Client: The site on this target poses a mixed chemical problem. A greasy patch on a helix sits beside a loop with exposed backbone, a strand with an edge open for pairing, and several acidic side chains. A binder has to cover the grease without leaving the polar groups unsatisfied. The target is an EGF-like calcium-binding domain-containing protein from Tetrapoda, and the sequence I have may be only one domain of it. The starting design is a minibinder of 84 residues.

Target sequence: MANEKSCQDIDECLVHNIHCGVNQMCFNMRGSHQCIDTPCPPNYVRDSSGYCLKNCAPNDLECALSPYALQYKLVSLPFGIAANQDLIRLVAYTQDGILHPRTNFLITDEDSTLPFSIREENMKGVVFTNRPLKEPETYRMKVRALSYSTDRTIEYQTTFIVYISVSPYPY
Starting design: GDIKKAYAYFRKDGDDYYLYVLRFEDEDGRARFKTFPPDYDWSLRRDGDDYYLRVGDDHYYRFDRFYDYDDYFYLETDDFEELR

Folding the sequences together gives this model.
């Protein structure tokens, strides 16, 4: 049975009650923790949910074409995860908080050597391993979600920045 | 929420214009964007100081302000109403 995380992962961020800065998130990695930077890029403002939402001047066409939202996702894994294991399900919601029914998900990193792939399943983007993870390591991956209306226009776009940390310990 | 403001963005390519983006802002100031492929069906008609945009078969919008730039222009209204 595949799941988004292997069991027995200890969340050091929760156990130690870690407080990070306003543009940081606590990341449980390799049996420890770290505050990592999670800034909103230019033309984006963080909302109450922690998402970066674009805030475009009317005369900025490039901003108007950019993704509506950027989100950070943090995944902690034990050592020894096999190939073809599901790690996290990425979700594109409408502005009203409803699951968007027509979303395509793409890994947009230039580096094709990442050990991850993505598929669509039940209207979600499932990130999974495409080979065994043999080394403790932290990966950074970018995923673009393109949400389509019934008339083939794009009505919502989200960028996910996904950090994946592999512990040196099995469990 | 109810849409209050709208913007329509067009790219210029010689004498040709292409609708790129519609931007809608609701009463809470939240913006939504719709992006169009280059061959999407639209037409634009000016009547006095108003601009009437048809998008596809069944969407009609009125704008009352026009902003012109070298590579693009956009239409704006603070009094949004879809006319269908």
């Amino acid at each position: 049975m595949a799941n988004e995380k292997s069991c027995q992962d200890i969340d050091e961020c929760l156990v130690h009650n870690i407080h990070c800065g306003v543009n940081q998130m606590c990341f449980n990695m390799r049996g420890s923790h770290q505050c990592i930077d999670t800034p909103c890029p230019p033309n984006y403002v963080r909302d109450s949910s922690g998402y970066c939402l674009k805030n475009c001047a009317p005369n900025d066409l490039e901003c108007a074409l950019s993704p509506y939202a950027l989100q950070y996702k943090l995944v902690s894994l034990p050592f020894g995860i096999a190939a073809n294991q599901d790690l996290i399900r990425l979700v594109a919601y409408t502005q009203d908080g409803i699951l968007h029914p027509r979303t395509n998900f793409l890994i947009t990193d230039e580096d094709s050597t990442l050990p991850f792939s993505i598929r669509e399943e039940n209207m979600k983007g499932v990130v999974f391993t495409n080979r065994p993870l043999k080394e403790p390591e932290t990966y950074r991956m970018k995923v673009r979600a393109l949400s389509y209306s019934t008339d083939r226009t794009i009505e919502y776009q989200t960028t996910f920045i996904v950090y994946i940390s592999v512990s040196p310990y099995p469990y | 929420g109810d849409i209050k403001k709208a913007y329509a963005y067009f790219r210029k390519d010689g004498d040709d214009y292409y609708l790129y983006v519609l931007r809608f802002e609701d009463e809470d100031g939240r913006a939504r964007f719709k992006t169009f492929p280059p061959d999407y069906d639209w037409s634009l008609r000016r009547d006095g100081d108003d601009y009437y945009l048809r998008v596809g078969d069944d969407h009609y919008y009125r704008f009352d302000r026009f902003y012109d730039y070298d590579d693009y222009f956009y239409l704006e209204t603070d009094d949004f109403e879809e006319l269908r």

How does the starting design meet that problem?

Consultant: One caution first: the structures and the outcomes here all come from a prediction model, and no experiment has tested them. On the target, L61, A64 and L65 form the greasy patch, C56 to D60 form the loop, and R152 to E155 belong to the strand. D96 and D151 supply negative charge.

In the modelled complex, the binder's Y7, Y9, Y72 and Y74 gather around the target's P58, N59 and L61. The binder's Y20 and V21 cover L65, and its F33 sits among K54, A64 and Y68. R23 hydrogen-bonds to the backbone of C56. R32 and K34 form salt bridges with D96 and D151, T35 pairs backbone to backbone with I154, and Y40 hydrogen-bonds to D151. This design is the first parent.

Client: Start with Y9F, on the binder's first strand. It removes a hydroxyl and keeps the ring. What happens?

Consultant: The variant is expected to be a much weaker binder, so the parent stays. In the parent, Y9 hydrogen-bonds to the backbone of P58 and lies against P58 and L61. The model can't place the variant reliably, so there are no new contacts to compare. Phenylalanine could still offer a ring to the grease but can't make that hydrogen bond, and its loss is the likely problem.

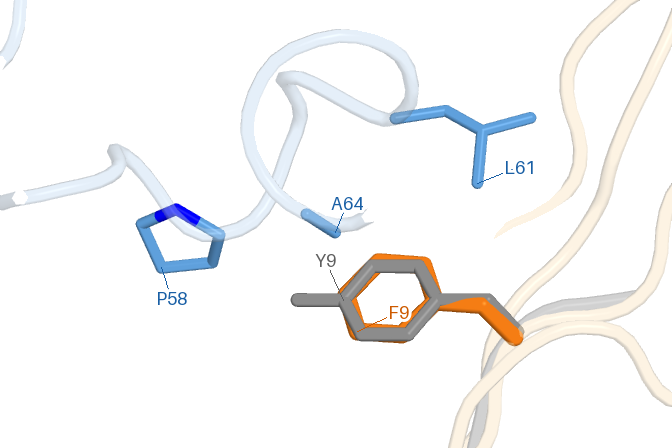
Y9F laid onto the earlier design's pose, with the old side chain in gray, the new one in orange and the target's P58, L61 and A64 in blue. Throughout, dashed lines are the polar contacts of just the one model drawn; the description keeps to bonds found in a majority of the models.

Client: Next is F33N, on the third strand, which swaps an aromatic ring for a small polar amide.

Consultant: Predicted affinity is much lower, and the parent is unchanged. F33 fills a space between the target's K54, A64 and Y68. With asparagine there, the model finds no dependable arrangement of the two proteins. A likely reason is that asparagine is too small and too polar to replace the ring's nonpolar surface.

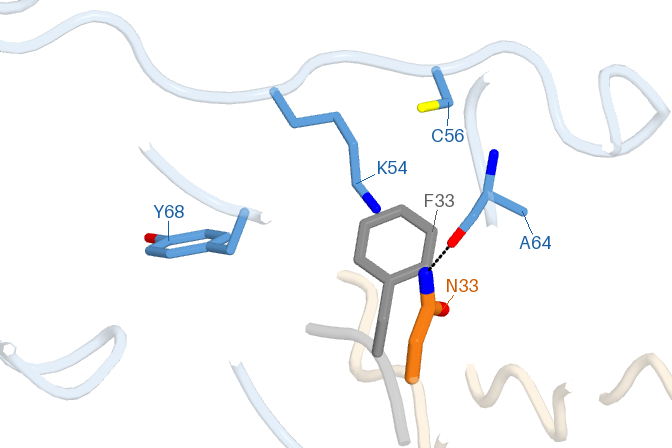
Close-up of F33N with the target's K54, C56, A64 and Y68.

Client: What about R23L + K34F? Both edits replace a positive charge with a nonpolar side chain, one on strand 2 and one on strand 3.

Consultant: Together they give a variant that is expected to bind far more weakly, so neither is carried forward. The parent's R23 hydrogen-bonds to the backbone of C56, while K34 forms a salt bridge with D151 and rests on T153. The variant has no trustworthy modelled pose. Neither leucine nor phenylalanine can replace those polar interactions, which may explain the drop, but the pair doesn't show which edit matters more.

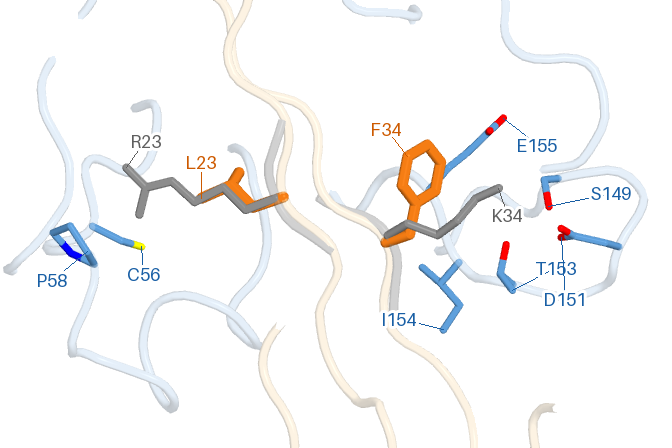
R23L + K34F laid onto the earlier design's pose, with the target's C56, P58, S149, D151, T153, I154 and E155.

Client: Then take position 23 alone, with R23M. Methionine is long and flexible but uncharged.

Consultant: This variant, too, is predicted to be a much weaker binder, and the parent stays. Again the model settles on no reliable pose. Methionine has length but can't supply the hydrogen bond that R23 makes to the backbone of C56, so the polar end of arginine is probably what counts. Losing R23 is therefore enough for a large predicted drop, which leaves K34F unjudged.

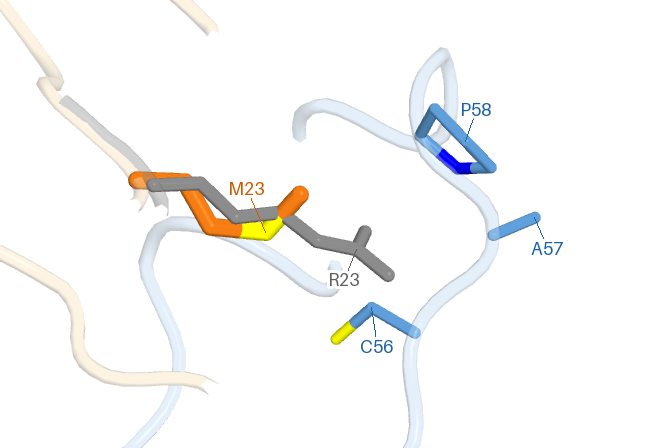
Close-up of R23M with the target's C56, A57 and P58.

Client: Now T35I + Y40N. The first makes a mid-strand residue greasier, and the second shrinks a loop tyrosine to an amide.

Consultant: A large fall in predicted affinity follows, and the parent is kept. In the parent, T35 contributes a backbone-to-backbone hydrogen bond with I154, while Y40 hydrogen-bonds to D151 and lies along T153. The variant's pose is too uncertain to read. Asparagine lacks the ring that reaches T153, which may contribute, but two edits came together and the blame can't be divided from this result.

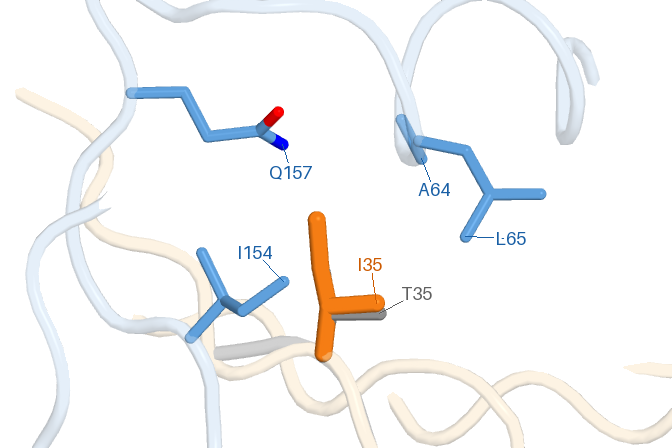
Close-up of T35I from the variant T35I + Y40N, with the target's A64, L65, I154 and Q157.

Client: And T35I by itself, with Y40 left in place?

Consultant: It is expected to be a stronger binder, by a plain margin, and becomes the new parent. I35 keeps the backbone pairing with I154 and adds contact with L65. Elsewhere, the binder's R30 gains a hydrogen bond to the backbone of Q95. The added nonpolar bulk against a leucine probably helps. Since T35I does well alone, the trouble in the previous pair appears only when Y40N is added.

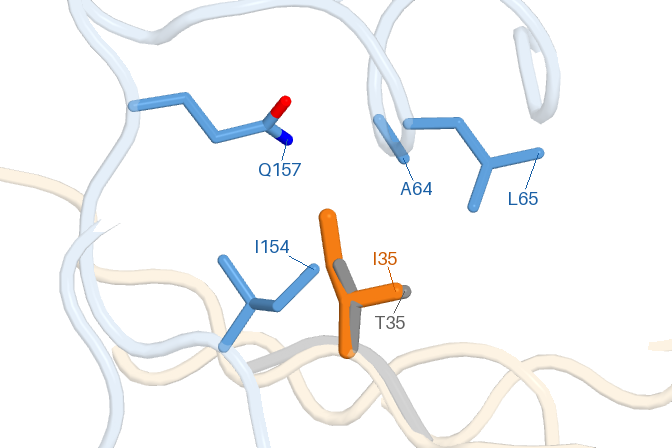
Close-up of T35I as a single edit, with the target's A64, L65, I154 and Q157.

Client: On that parent, consider Y72W, on strand 7. It enlarges the aromatic surface but gives up the tyrosine hydroxyl.

Consultant: Predicted affinity is much higher, and W72 joins the parent. Y72 had a hydrogen bond to the backbone of N59 and contact with L61. W72 loses that hydrogen bond but covers both N59 and L61, and the binder's Y9 now also reaches A64. The larger aromatic surface seems to be worth more here than the hydroxyl.

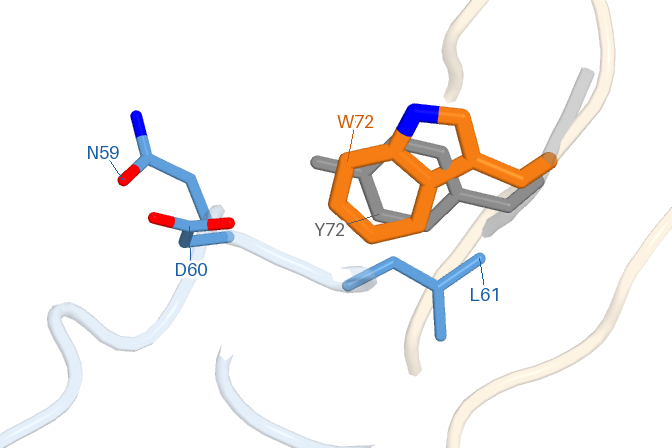
Close-up of Y72W with the target's N59, D60 and L61.

Client: Next, A31S, on strand 3, a small edit that adds a hydroxyl.

Consultant: No real change is predicted, so the parent stays as it is. A31 contributes a backbone hydrogen bond to Q95, and S31 is left with only a glancing contact there. The binder's R23 gains contact with C56, while Y40 loses a hydrogen bond to the backbone of D151. These shifts are mixed, and they don't by themselves explain the level result.

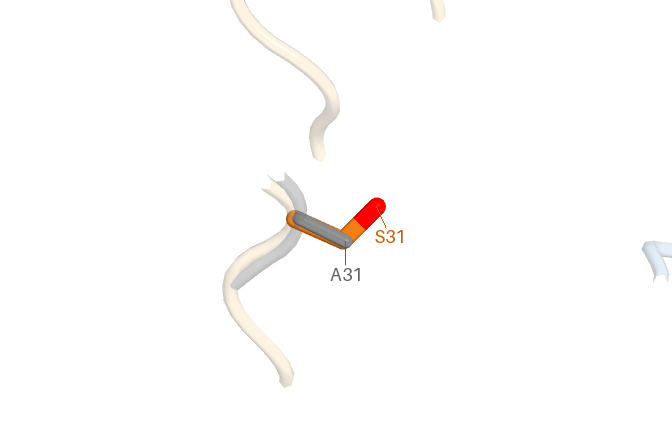
Close-up of A31S, where no target residue is close enough to be drawn.

Client: Now Y20E + K34V. Strand 2 trades an aromatic ring for an acid, and strand 3 trades a positive charge for a small nonpolar side chain.

Consultant: The variant is expected to be a plainly stronger binder, and both edits are carried forward. Y20 had rested on L65, while E20 only grazes L61 and L65. V34 gives up the salt bridge with D151 but stays against T153, and the binder's P37 now touches T153 as well. Y40 loses its hydrogen bond to the backbone of D151. Valine's compact nonpolar surface may suit T153, but the gain belongs to the pair, and the contacts don't show what E20 adds.

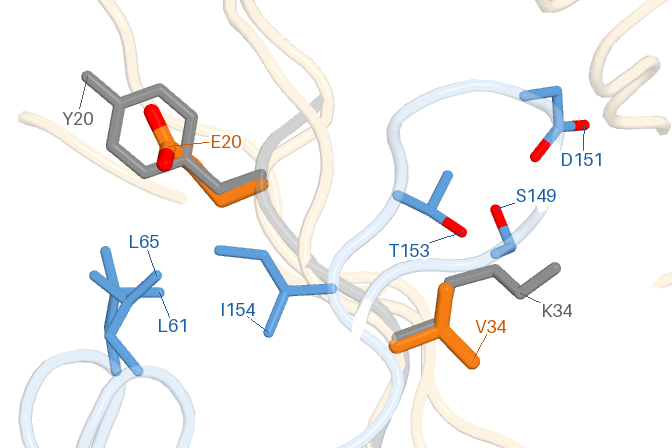
Close-up of Y20E + K34V with the target's L61, L65, S149, D151, T153 and I154.

Client: With those in place, try A31D + I35L. One edit adds a negative charge, and the other reshapes a greasy side chain without changing its size.

Consultant: Predicted affinity stays about level, and the parent is retained. D31 keeps the backbone hydrogen bond to Q95, and L35 keeps both its contact with L65 and its backbone pairing with I154. F33 gains contact with Y68, and P37 loses T153. Leucine and isoleucine are equally large and nonpolar, which fits the small effect, although the pair could hide opposing contributions.

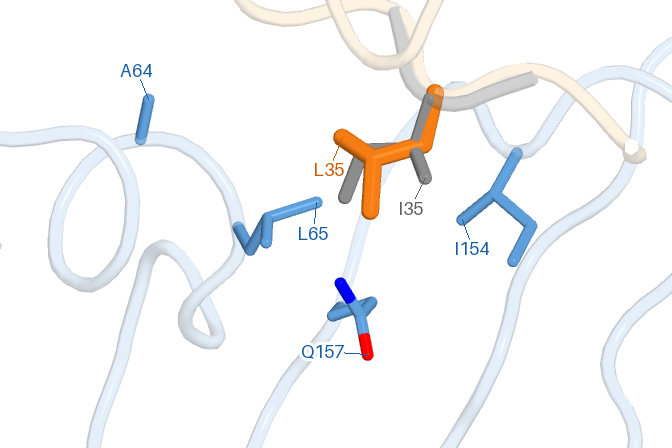
Close-up of I35L from the variant A31D + I35L, with the target's A64, L65, I154 and Q157.

Client: Return to the loop with Y40N, this time alone on the current parent.

Consultant: It is expected to be a weaker binder, plainly though not drastically, so Y40 stays. The tyrosine hydrogen-bonds to D151 and lies against D151 and T153. N40 makes no lasting contact with the target, and A31's backbone hydrogen bond to Q95 also disappears. Asparagine is probably too short to do the tyrosine's work.

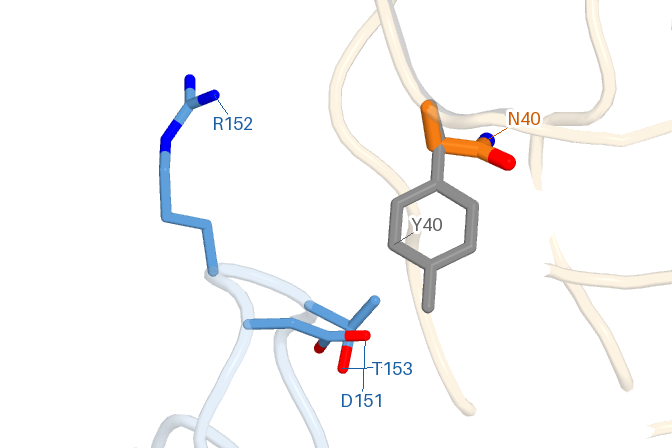
Close-up of Y40N with the target's D151, R152 and T153.

Client: And Y9I? It puts a branched, nonpolar side chain at a position where phenylalanine has been tried.

Consultant: A much weaker binder is predicted, and the parent keeps Y9. The tyrosine's hydrogen bond to the backbone of P58 is gone, along with its contacts with P58 and A64, and I9 touches only L61. Further off, Y74 loses P58 and A31 loses its hydrogen bond to Q95. Isoleucine and phenylalanine both lack the hydroxyl, so its hydrogen bond probably matters at this position.

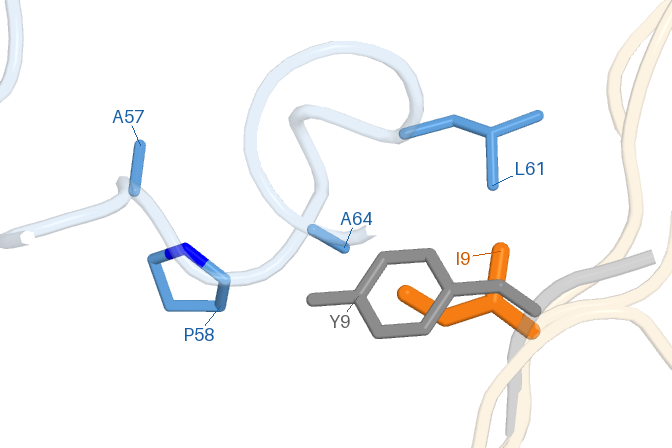
Close-up of Y9I with the target's A57, P58, L61 and A64.

Client: What does W72G do, stripping the side chain from strand 7?

Consultant: Predicted affinity is plainly lower, and W72 remains. The tryptophan covers N59, D60 and L61, whereas G72 has no stable contact with the target. Two neighbors make up some ground: Y69 moves onto L61 and F33 onto Y68. The likely cost is the lost aromatic surface, which those new contacts don't fully replace in the prediction.

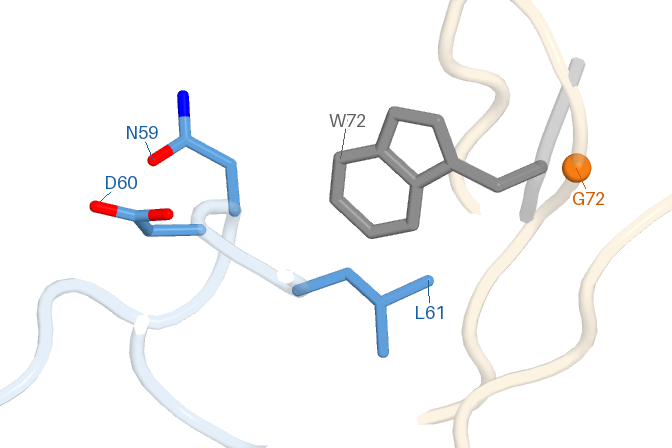
Close-up of W72G with the target's N59, D60 and L61.

Client: Nearby on the same strand, Y74H swaps one ring for a smaller, more polar one.

Consultant: The outcome is essentially level, so the parent doesn't change. Y74 rests against P58 and N59, and H74 only brushes them. The binder's Y69 picks up contact with N59, while A31 loses its hydrogen bond to Q95. Y69 may be covering part of what Y74 gives up.

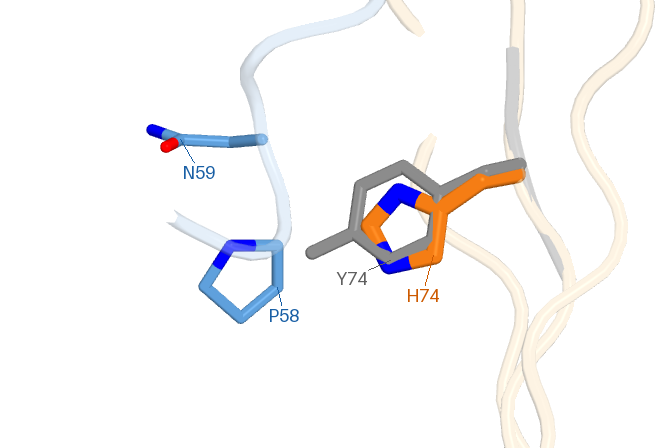
Close-up of Y74H with the target's P58 and N59.

Client: Next, V34I, which adds a little more nonpolar bulk on strand 3.

Consultant: This variant is predicted to bind about as well as the parent, which is kept. Both V34 and I34 lie against T153, and the only other change is that F33 gains contact with Y68. The two side chains are alike in polarity and close in size, so a similar result is unsurprising.

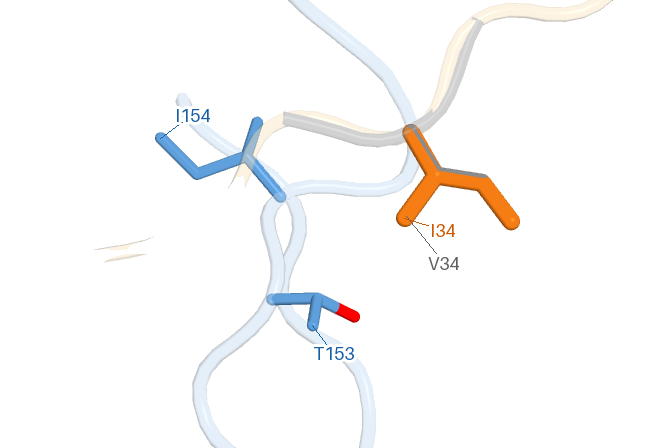
Close-up of V34I with the target's T153 and I154.

Client: Finally, Y74A, which removes the ring altogether.

Consultant: Predicted affinity is again about the same, and the parent stands. A74 no longer touches P58 or N59 in any lasting way. Y69 gains N59, while A31 loses its hydrogen bond to Q95 and P37 loses T153. As with histidine, Y69 may compensate in part, and the ring at position 74 looks dispensable in this setting.

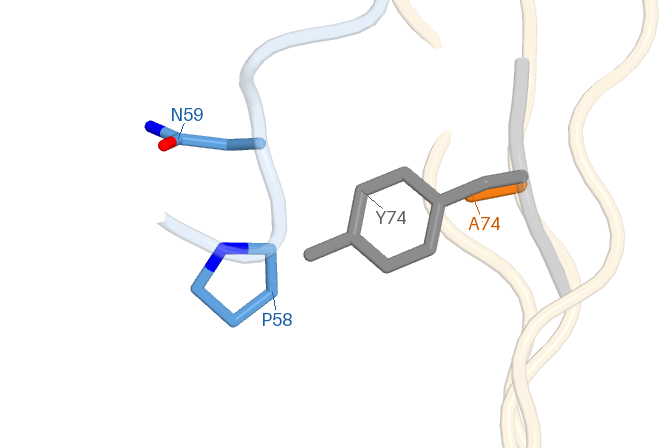
Close-up of Y74A with the target's P58 and N59.

Client: Which design comes out on top, then?

Consultant: The best is the start plus T35I + Y72W + Y20E + K34V, and it is expected to be a much stronger binder than the start.

Final design: GDIKKAYAYFRKDGDDYYLEVLRFEDEDGRARFVIFPPDYDWSLRRDGDDYYLRVGDDHYYRFDRFYDYDDWFYLETDDFEELR

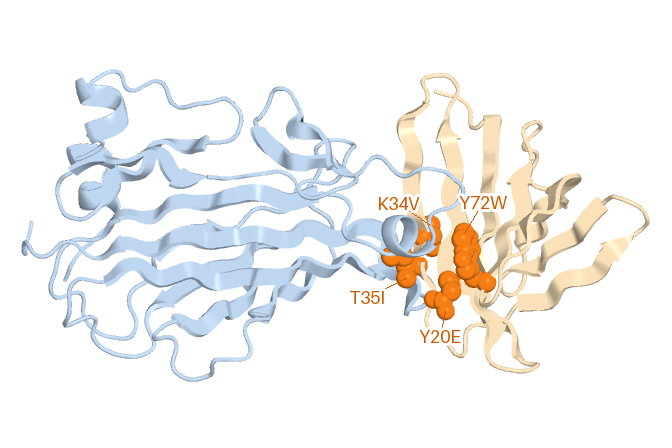
The whole final complex, with the target in pale blue, the binder in pale orange, and the side chains that differ from the start as orange spheres.

Client: What does this target want from a binder?

Consultant: The predictions favor polar side chains that reach the loop's backbone, set among nonpolar ones that cover the grease. Position 9 wants tyrosine, for its hydrogen bond to P58 as well as its ring, and both nonpolar replacements fail badly. Position 23 wants arginine facing C56, since methionine alone is enough to lose the predicted binding. Position 33 favors a large aromatic over a small amide.

Position 72 favors a broad aromatic over N59 and L61: tryptophan is predicted to beat tyrosine, and also glycine. Position 35 favors a nonpolar side chain against L65. Isoleucine improves on threonine, and leucine looks equivalent, though it was tried only alongside A31D. Position 40 wants tyrosine beside D151 and T153, not asparagine.

Some lessons are less certain. At position 34, valine and isoleucine look interchangeable, but valine's advantage over lysine was seen only together with Y20E, and phenylalanine was tried only alongside the harmful loss of R23. The value of E20 itself is therefore open. Positions 31 and 74 tolerate change in these predictions, so they are reasonable places to adjust other properties.

The thing to avoid is trading a side chain that hydrogen-bonds to the loop's backbone for a merely greasy one. Y72W is the exception, where a larger aromatic surface appears to repay the loss.